# Redesigning a minibinder edge against an ADP-ribosyltransferase domain

The surface covered here is a short strand with its flanking loops, next to a helix studded with lysine and arginine. Between the positive charges lie greasy and aromatic patches, so a binder has to satisfy both. The target is the ADP ribosyltransferase domain-containing protein from *Vagococcus carniphilus*, and the binder is an 89-residue minibinder. Every structure and every binding outcome below was computed by a model; none was measured at the bench.

Target sequence: MEKYKQFKSVEEGREWGDRLYSNWSNKIKNKKYILFKICKKIDKKRDYDSPKDIINQYLGERYQHINSYLRFGKKDKNINVKYLAKIMSRQIANAPKLNENIIFYRYLDCNTLKNIETCRKDKPFIDKGFMSTSLTNIRSKPNEDNTCLLKIFADKGSQGAYTHLMGTETSPGNYEHYYEQEFTFQKGSKLYPLGKIYEIKITTPSDDDFTISVLDCHLTNR

Starting binder: MKKKNVTYIIEIEIEGEKYEFYFNQNGEPGMIDIDNEEVAKFVLDVVEEAKKRGIKSPKELKELLEKEFPKRFPEIKNYKIDVEVLDLD

Structure prediction before any mutation:
């Protein structure tokens, strides 16, 4: 592993993602299905989505339900999260693998960042959920609960998909999804720390400087 | 698998293209990929035959699909059939 590509702009990331993942996203969106109401009889109490809609729903509101199930076993009385997680995992497994070594970015809570830092080679941190990342750190500002940054070094061949393409880019009020550039790694990815937590300074467009804690890590999929 | 709340996922890959078909524990269709209508009809026919035979095992269903596929499509040489069961609880 010699070098990792870091996208220098949102536009560079989009061009890369569009080129490699557009065929994958279009096959999912344009798949012709006959849907039978009998599927609701399998689980009368809980909703399911058509396969073409599952990743779009994950990007919106269902990521919390899906990942809470995967990470903590939390079931939902209204949503069949087990079905959604399974089908989404199959769709990501069928996406093109990473074509080169690339750096991705994820804001997360600082306790989790510290837990990853203390992991050892023989006992990595395992994210049982789907790991949502961004192609760039350009637009990012930490939110109230996720104030630390994970800098993810992912090798060529890693399982994931430029799920940004499954979002609603043209909807009014969806401009943040348009620039978020979400790349989603397969559930069950492992993280190995590449050193100690360090700090960087981020200057916002509103002039305030923030110091945030960062951990570099290597990601592997199984 | 009586009383189990399950989904059978049948996947047929032909020359790199994947087609998927979902059925419940009773063999009733849930989602049928119709991008290749001839393959869709084949899967529906085999699942109906499996129901008549009382086949509940994903292994037996896969074996029936593999036995019948070359009979219906003798010209297709590069294909793969997989059957999974998802327990929905």
């Amino acid at each position: 592993m010699e070098k990792y590509k870091q996208f220098k702009s949102v536009e560079e990331g989009r061009e890369w993602g569009d080129r490699l993942y557009s065929n994958w996203s279009n096959k999912i969106k344009n798949k012709k299905y006959i849907l039978f109401k009998i599927c609701k009889k399998i689980d009368k109490k809980r909703d399911y989505d058509s396969p073409k809609d599952i990743i779009n729903q994950y990007l919106g509101e269902r990521y919390q339900h899906i990942n809470s199930y995967l990470r903590f076993g939390k079931k939902d009385k209204n949503i069949n999260v087990k079905y959604l997680a399974k089908i989404m995992s199959r769709q990501i497994a069928n996406a093109p693998k990473l074509n080169e070594n690339i750096i991705f970015y994820r804001y997360l809570d600082c306790n989790t960042l510290k837990n990853i830092e203390t992991c050892r080679k023989d006992k990595p941190f395992i994210d049982k959920g789907f790991m949502s990342t961004s192609l760039t750190n350009i637009r990012s500002k930490p939110n109230e609960d996720n104030t630390c940054l994970l800098k993810i070094f992912a090798d060529k061949g890693s399982q994931g998909a430029y799920t940004h393409l499954m979002g609603t880019e043209t909807s009014p009020g969806n401009y943040e999804h348009y620039y978020e550039q979400e790349f989603t790694f397969q559930k069950g990815s492992k993280l190995y720390p590449l050193g100690k937590i360090y700090e960087i300074k981020i200057t916002t467009p509103s002039d305030d400087d923030f110091t945030i804690s960062v951990l570099d890590c290597h990601l592997t999929n199984r | 698998m009586k009383k189990k709340n399950v989904t059978y996922i049948i996947e047929i890959e032909i020359e790199g293209e994947k087609y998927e078909f979902y059925f419940n524990q009773n063999g009733e269709p849930g989602m049928i990929d119709i991008d290749n209508e001839e393959v869709a009809k084949f899967v529906l026919d085999v699942v109906e035959e499996a129901k008549k035979r009382g086949i509940k095992s994903p292994k037996e269903l896969k074996e029936l699909l593999e036995k019948e596929f070359p009979k219906r499509f003798p010209e297709i040489k590069n294909y793969k059939i997989d059957v999974e069961v998802l327990d929905l609880d």

On the target, the strand is Y33, I34 and L35, K31 and K32 lie in the loop before it, and the helix carries K82, Y83, K86, I87 and R90. The binder's third strand ran alongside the target strand, with backbone hydrogen bonds from G30 to F36, I32 to I34, and I34 to K32. Binder acids E11, E17, E20, D33, D35 and E84 faced the target's positive charges. Each variant below is compared with the template, meaning the leading design at that point.

## V6->R

Binder V6, on the first strand, had no steady contact with the target. The substitution swapped a small greasy side chain for a long, positively charged one.

According to the prediction, V6->R made the binder worse at holding the target, so the template stayed as it was. R6 found no steady partner either, so the contacts don't explain the drop.

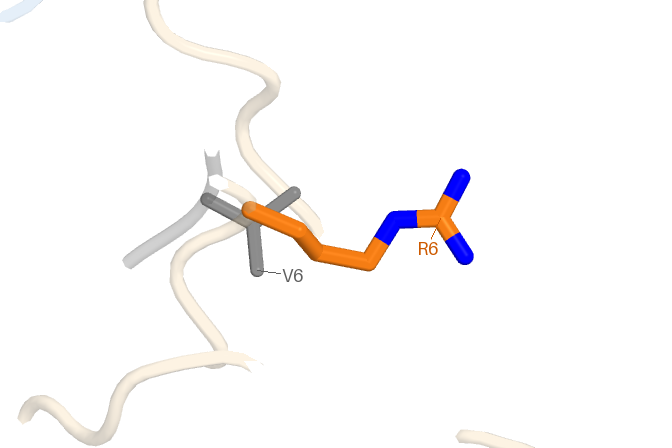
Close-up of V6->R, with the old side chain in gray and the new one in orange; target residues are blue in these views, but none is close enough to be drawn here. Here and below, any dashes link polar atoms that lie close in one sampled model; the text counts only contacts that most of the models share.

## I34->V

Binder I34, in the loop after strand 3, shared a backbone-to-backbone hydrogen bond with target K32 and lay against K32, Y33 and I34. Valine is the same kind of side chain, one carbon shorter.

Note on I34->V: predicted binding went up, and by a lot. This variant became the new template. V34 kept all of its predecessor's contacts. Nearby, binder I9 gained target K86 and M31 gained D49, while M31 lost L35 and Y22 lost Y83. The slimmer side chain may simply have fitted better, though that is an inference.

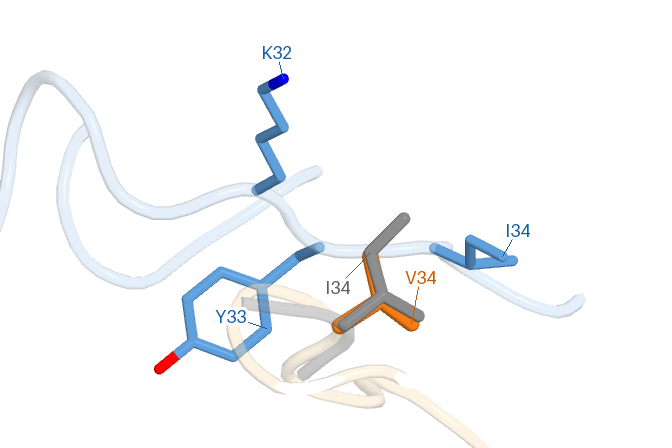
Close-up of I34->V with target residues K32, Y33 and I34.

## G30->T

Binder G30, on strand 3, met the target only through its backbone, paired with F36. Threonine adds a branched side chain with a hydroxyl.

The model predicted weaker binding for the G30->T variant than for the template, which was retained. The pairing with F36 survived. Binder M31 let go of target D49 and S50 and picked up L35, and V34 lost Y33. Those shifts might account for the drop, but the contacts don't settle it.

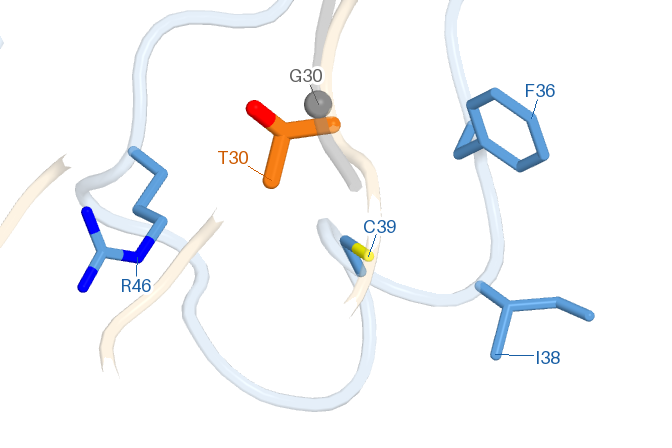
Close-up of G30->T with target residues F36, I38, C39 and R46.

## D33->E

Binder D33, on strand 3, formed a salt bridge with target K31 and rested against K31 and Y33. Glutamate keeps the negative charge on a longer arm.

The predicted outcome of D33->E was a large loss of binding, and the template held. E33 nonetheless kept the salt bridge and both neighbors. The contacts at this position offer no explanation; the extra length may have cost something they don't show.

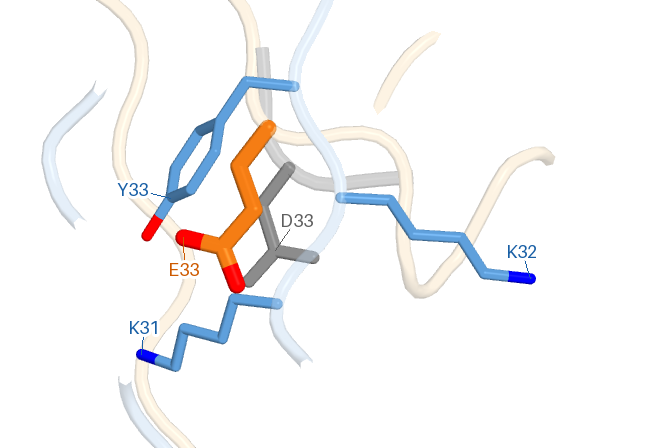
Close-up of D33->E with target residues K31, K32 and Y33.

## G30->V

This variant returned to binder G30 and its backbone pairing with target F36, this time adding a branched side chain with no polar group.

Effect of G30->V on target engagement, as predicted: greatly reduced relative to the template, which carried on unchanged. The F36 pairing was still there, and binder D87 even gained a salt bridge with target K82. Nothing in the contacts explains so large a drop.

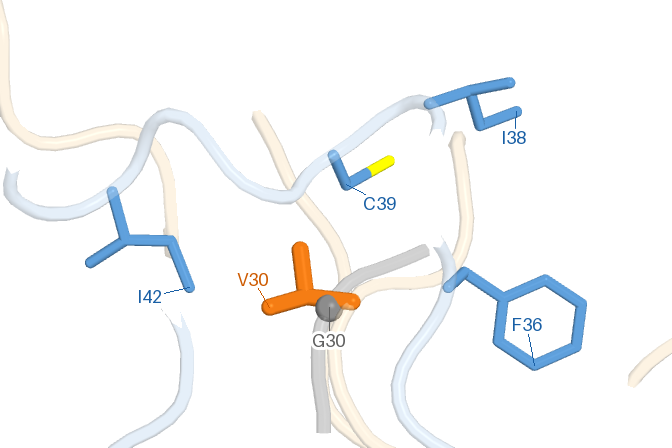
Close-up of G30->V with target residues F36, I38, C39 and I42.

## I9->V + Y19->I + L88->M

Binder I9 lay against target K86 and R90, Y19 just grazed K31, and L88, near the chain's end, nestled against N80 and Y83. All three substitutions exchanged one largely hydrophobic side chain for another.

The combination was predicted to be strongly unfavorable for binding, and the template was kept. V9 held K86 but lost R90, I19 touched nothing steadily, and M88 moved over to I42 and Y48, with a backbone hydrogen bond to R46. Binder K18 also lost its hydrogen bonds to K31 and N94, a plausible part of the cost. The three changes can't be separated.

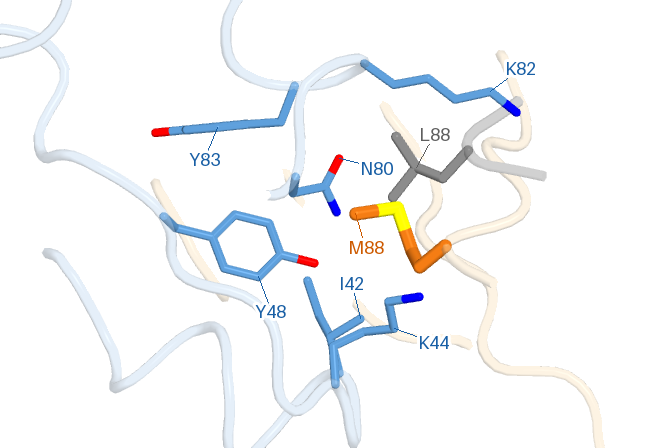
Close-up of L88->M with target residues I42, K44, Y48, N80, K82 and Y83.

## I9->E + K18->L + D35->F

Binder I9 again faced target K86 and R90. K18 hydrogen-bonded to K31 through its backbone and to N94 through its side chain. D35 bridged to K31 and hydrogen-bonded to the backbone of K32.

According to the prediction, this trio made the binder far worse at holding the target, and the template stood. The model could not place the variant reliably, so there are no new contacts to read. One likely factor is that leucine and phenylalanine can't replace the polar and charged contacts of K18 and D35.

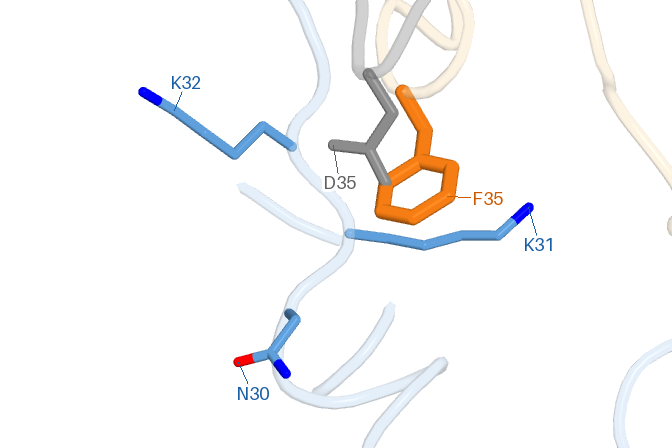
Close-up of D35->F with target residues N30, K31 and K32.

## E28->Y + P29->M + M31->V

Binder E28 only brushed target I38, P29 sat on F36, and M31 reached Y33, D49, S50, P51 and Y83. The variant put a ring at 28, a flexible chain at 29 and a shorter, branched one at 31.

Note on this trio: predicted binding went down, and the template remained. Y28 gained backbone pairing and contact with I38, and M29 traded F36 for K37, I42, R46, D47 and Y48. V31 kept Y33 and P51, added L35 and Y48, and lost the rest. More contacts did not mean a better prediction, and the contacts don't say which substitution cost most.

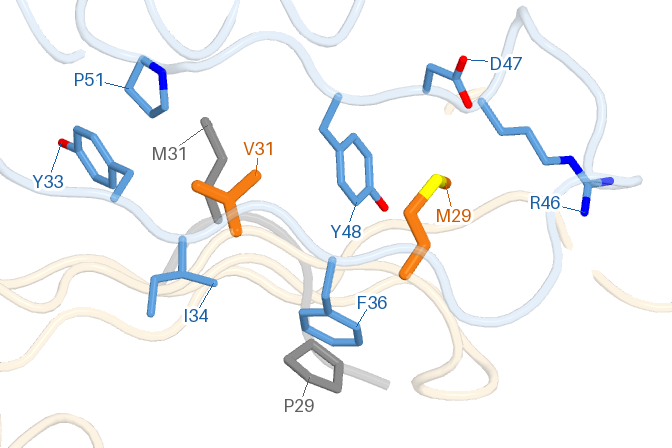
Close-up of M31->V and P29->M with target residues Y33, I34, F36, R46, D47, Y48 and P51.

## M31->L + I32->L + E84->S

Binder M31 had the same five target neighbors as before. I32 paired through its backbone with I34 and lay on F36, and E84 formed salt bridges with K86 and R90.

Predicted binding for this variant was much weaker than for the template, which did not change. L31 kept only Y33 and added L35, while L32 preserved both of its contacts. S84 merely skimmed R90. Serine has no charge to offer the two basic residues, which probably hurt, though the shrunken contact at 31 may have too.

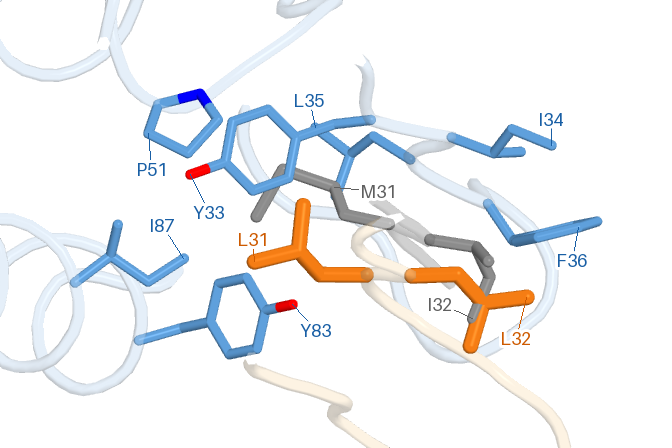
Close-up of M31->L and I32->L with target residues Y33, I34, L35, F36, P51, Y83 and I87.

## I32->L + D33->R + L86->Q

Here binder I32 (target I34 and F36) and D33 (K31 and Y33) changed together with L86, which rested on K86. The set reversed the charge at 33 and put a polar side chain at 86.

The predicted outcome was a large loss of binding, leaving the template in place. No dependable placement came out, so the new contacts are unknown. An arginine at 33 would be expected to repel target K31, which may be part of the answer.

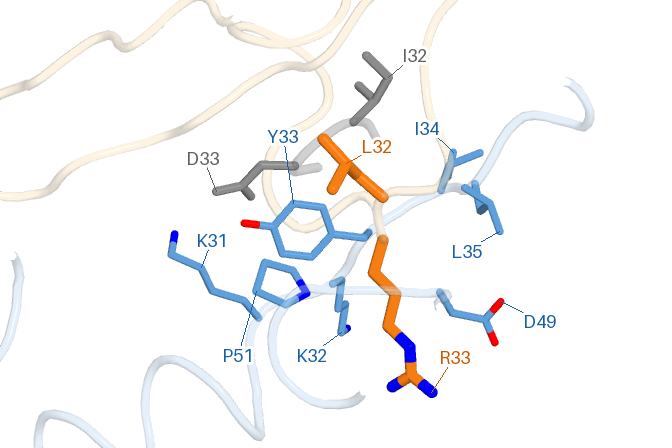
Close-up of D33->R and I32->L, with the variant laid onto the template's pose, and target residues K31, K32, Y33, I34, L35, D49 and P51.

## E20->D + D33->A + V34->L

Binder E20 formed a salt bridge with target R90, D33 bridged to K31, and V34 paired with K32 while touching K32, Y33 and I34. The variant shortened the acid at 20, removed the one at 33 and lengthened the side chain at 34.

Predicted target engagement was greatly reduced relative to the template, which was kept. D20 held R90 and even gained a hydrogen bond to Y33. A33 kept Y33 but lost K31, and L34 lost Y33. Alanine's missing charge is a reasonable suspect, but the test was a joint one.

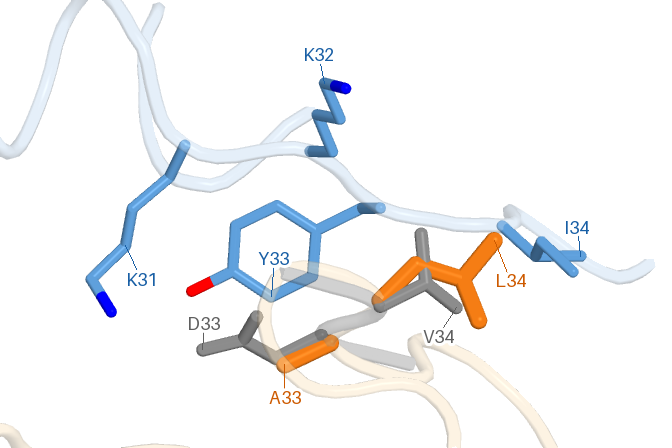
Close-up of V34->L and D33->A with target residues K31, K32, Y33 and I34.

## D35->N

Binder D35 formed a salt bridge with target K31, lay against it, and hydrogen-bonded to the backbone of K32. Asparagine is nearly the same size but neutral.

D35->N was predicted to be highly unfavorable for binding, and the template stayed. N35 kept the hydrogen bond to K32 but lost K31 altogether, and binder I9 came away from K86 and R90. The missing negative charge is the likeliest reason.

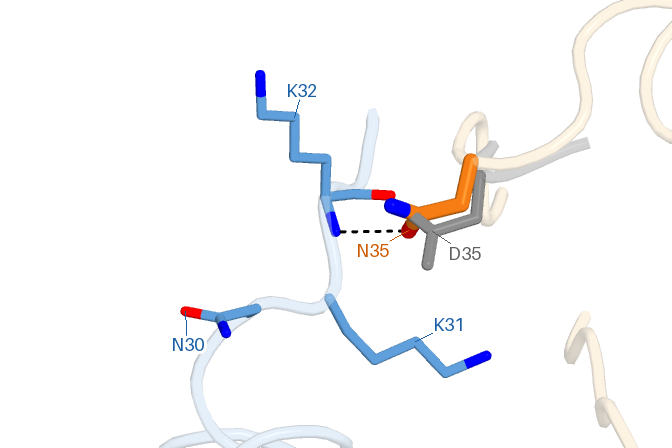
Close-up of D35->N with target residues N30, K31 and K32.

## E28->V

Binder E28 had only a glancing contact with target I38. Valine removed its charge and much of its length.

According to the prediction, E28->V made the binder worse at holding the target, so the template was unchanged. V28 had no steady contact at all. Binder M31 swapped D49 for L35, and Y22 gained Y83. So little was touching at 28 that the contacts explain little.

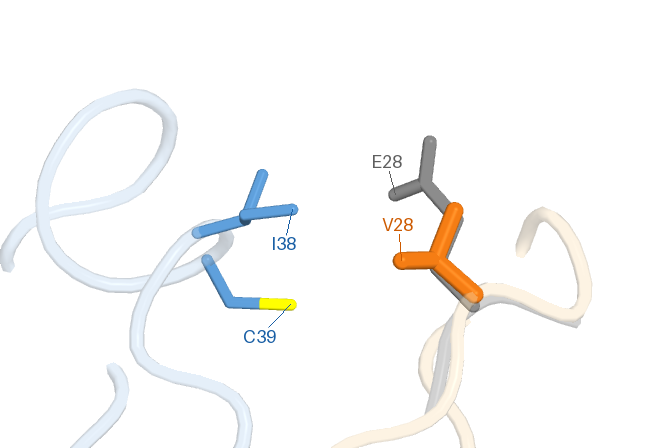
Close-up of E28->V with target residues I38 and C39.

## Y22->M

Binder Y22, on strand 2, lay against target I87 on the helix. Methionine is also bulky and greasy, but flexible and without a ring.

Note on Y22->M: predicted binding went down sharply, and the template held. M22 kept I87 and added Y83, yet binder I9 lost both K86 and R90. The aromatic ring may matter here in a way that a tally of neighbors misses.

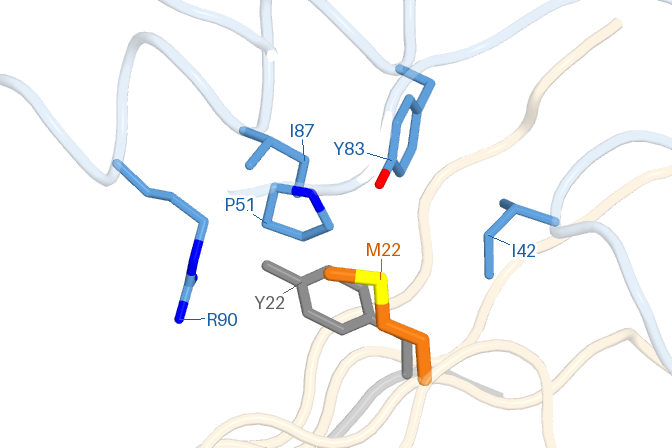
Close-up of Y22->M with target residues I42, P51, Y83, I87 and R90.

## G30->M + D33->Y + L88->Y

The variant changed binder G30 (backbone pairing with target F36), D33 (salt bridge with K31) and L88 (resting on N80 and Y83), adding bulk at each.

Its predicted binding was far weaker than that of the template, which remained. The complex could not be placed with confidence. Tyrosine at 33 lacks the charge that met K31, a probable contributor among three.

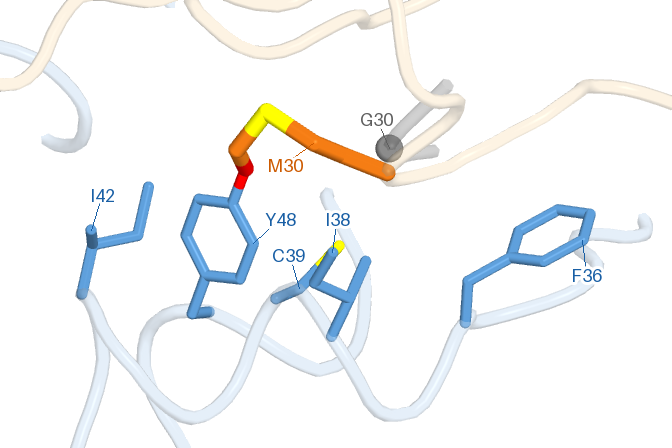
Close-up of G30->M with target residues F36, I38, C39, I42 and Y48.

## E17->Q + K18->E + M31->I

Binder E17 formed a salt bridge with target K27, K18 bonded to K31 and N94, and M31 covered Y33, D49, S50, P51 and Y83. The variant neutralized 17, reversed the charge at 18 and branched the side chain at 31.

The predicted outcome was a large loss of binding, and the template was retained. Again the model gave no trustworthy pose. Neutral Q17 could no longer form a salt bridge with K27, which may have contributed.

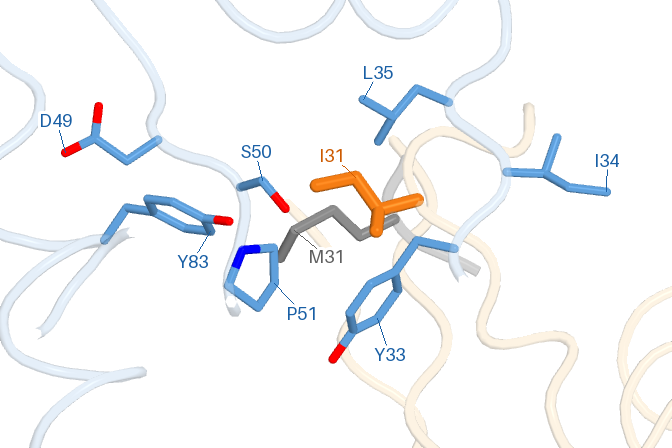
Close-up of M31->I with target residues Y33, I34, L35, D49, S50, P51 and Y83.

## K18->T

Binder K18 was changed alone here, with its backbone hydrogen bond to target K31 and its side-chain one to N94. Threonine is polar, but short and uncharged.

Predicted target engagement fell far below that of the template, which stayed. T18 kept the backbone bond and lost N94, probably because it is too short to reach. Binder E20 also lost its salt bridge with R90.

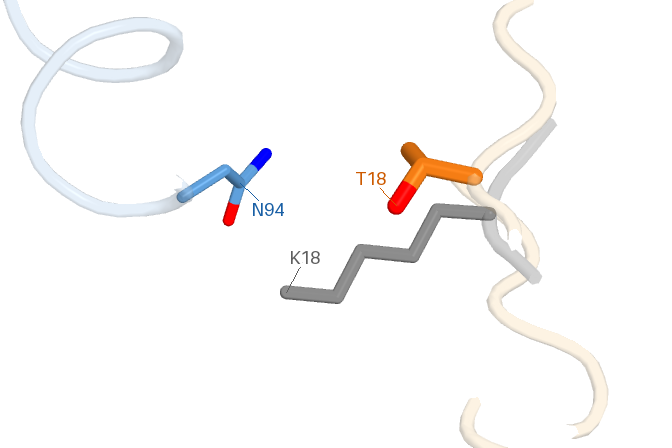
Close-up of K18->T with target residue N94.

## T7->I + G30->T + D33->E

Binder T7, on strand 1, just grazed target Y83. G30 paired with F36, and D33 bridged to K31. The variant put a greasy side chain at 7 and brought back two substitutions already tried singly.

The combination was predicted to be favorable for binding, a plain gain, and it became the new template. I7 now lay against Y83, a sensible match for an aromatic ring. T30 and E33 kept the earlier contacts, binder E20 gained Y33, and Y22 gained a hydrogen bond to R90. G30->T and D33->E had each looked worse alone, and T7->I was never tested alone, so the credit can't be assigned.

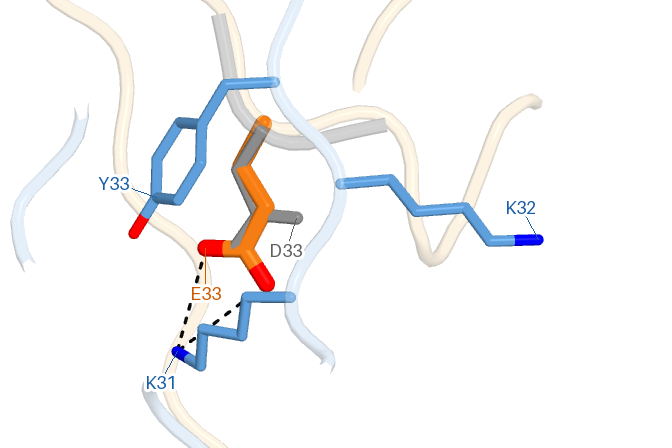
Close-up of D33->E with target residues K31, K32 and Y33.

## The final design

The overall best was this last variant, which carries T7->I, G30->T, D33->E and I34->V. It was predicted to bind far better than the starting binder. Whether it binds in reality is unknown.

Final binder: MKKKNVIYIIEIEIEGEKYEFYFNQNGEPTMIEVDNEEVAKFVLDVVEEAKKRGIKSPKELKELLEKEFPKRFPEIKNYKIDVEVLDLD

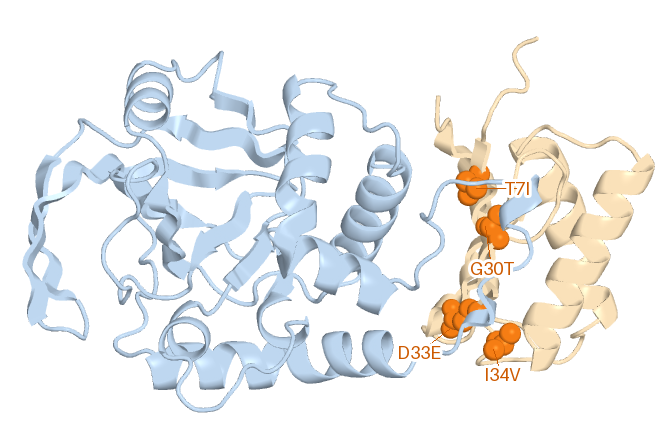
The whole final complex, with the target in pale blue, the binder in pale orange, and the side chains that differ from the start as orange spheres.

## What this target wants from a binder

The predictions favor a binder strand laid beside target residues 32 to 36, paired through the backbones of positions 30, 32 and 34. At 34, a compact valine was favored over isoleucine; leucine appeared only in a losing combination. Position 30 depends on context: valine and threonine lost alone, methionine lost in a group, and threonine was accepted in the final set.

Around that strand, the target's lysines and arginine call for acids. D35 is the clearest case, since neutral asparagine alone was costly, although the final model shows D35 touching K31 without a salt bridge. Position 33 should stay acidic: alanine, arginine and tyrosine all sat in losing groups, and glutamate lost alone but was carried in the winner. E17 and E84 look worth keeping too, on weaker evidence, because their neutral replacements were tested only in company.

Position 18 favors a lysine, long enough to reach N94; threonine failed alone, and leucine and glutamate failed in groups. Position 22 favors tyrosine over methionine beside Y83 and I87. A greasy residue at 7 looks promising against Y83, but is untested by itself. At 31, valine, leucine and isoleucine all appeared in losing sets, so methionine is the safer choice.

What to avoid, then, is losing negative charge near K31, shortening the side chain at 18, or judging a substitution by its number of contacts alone. Several variants gained neighbors and were still predicted to bind less well.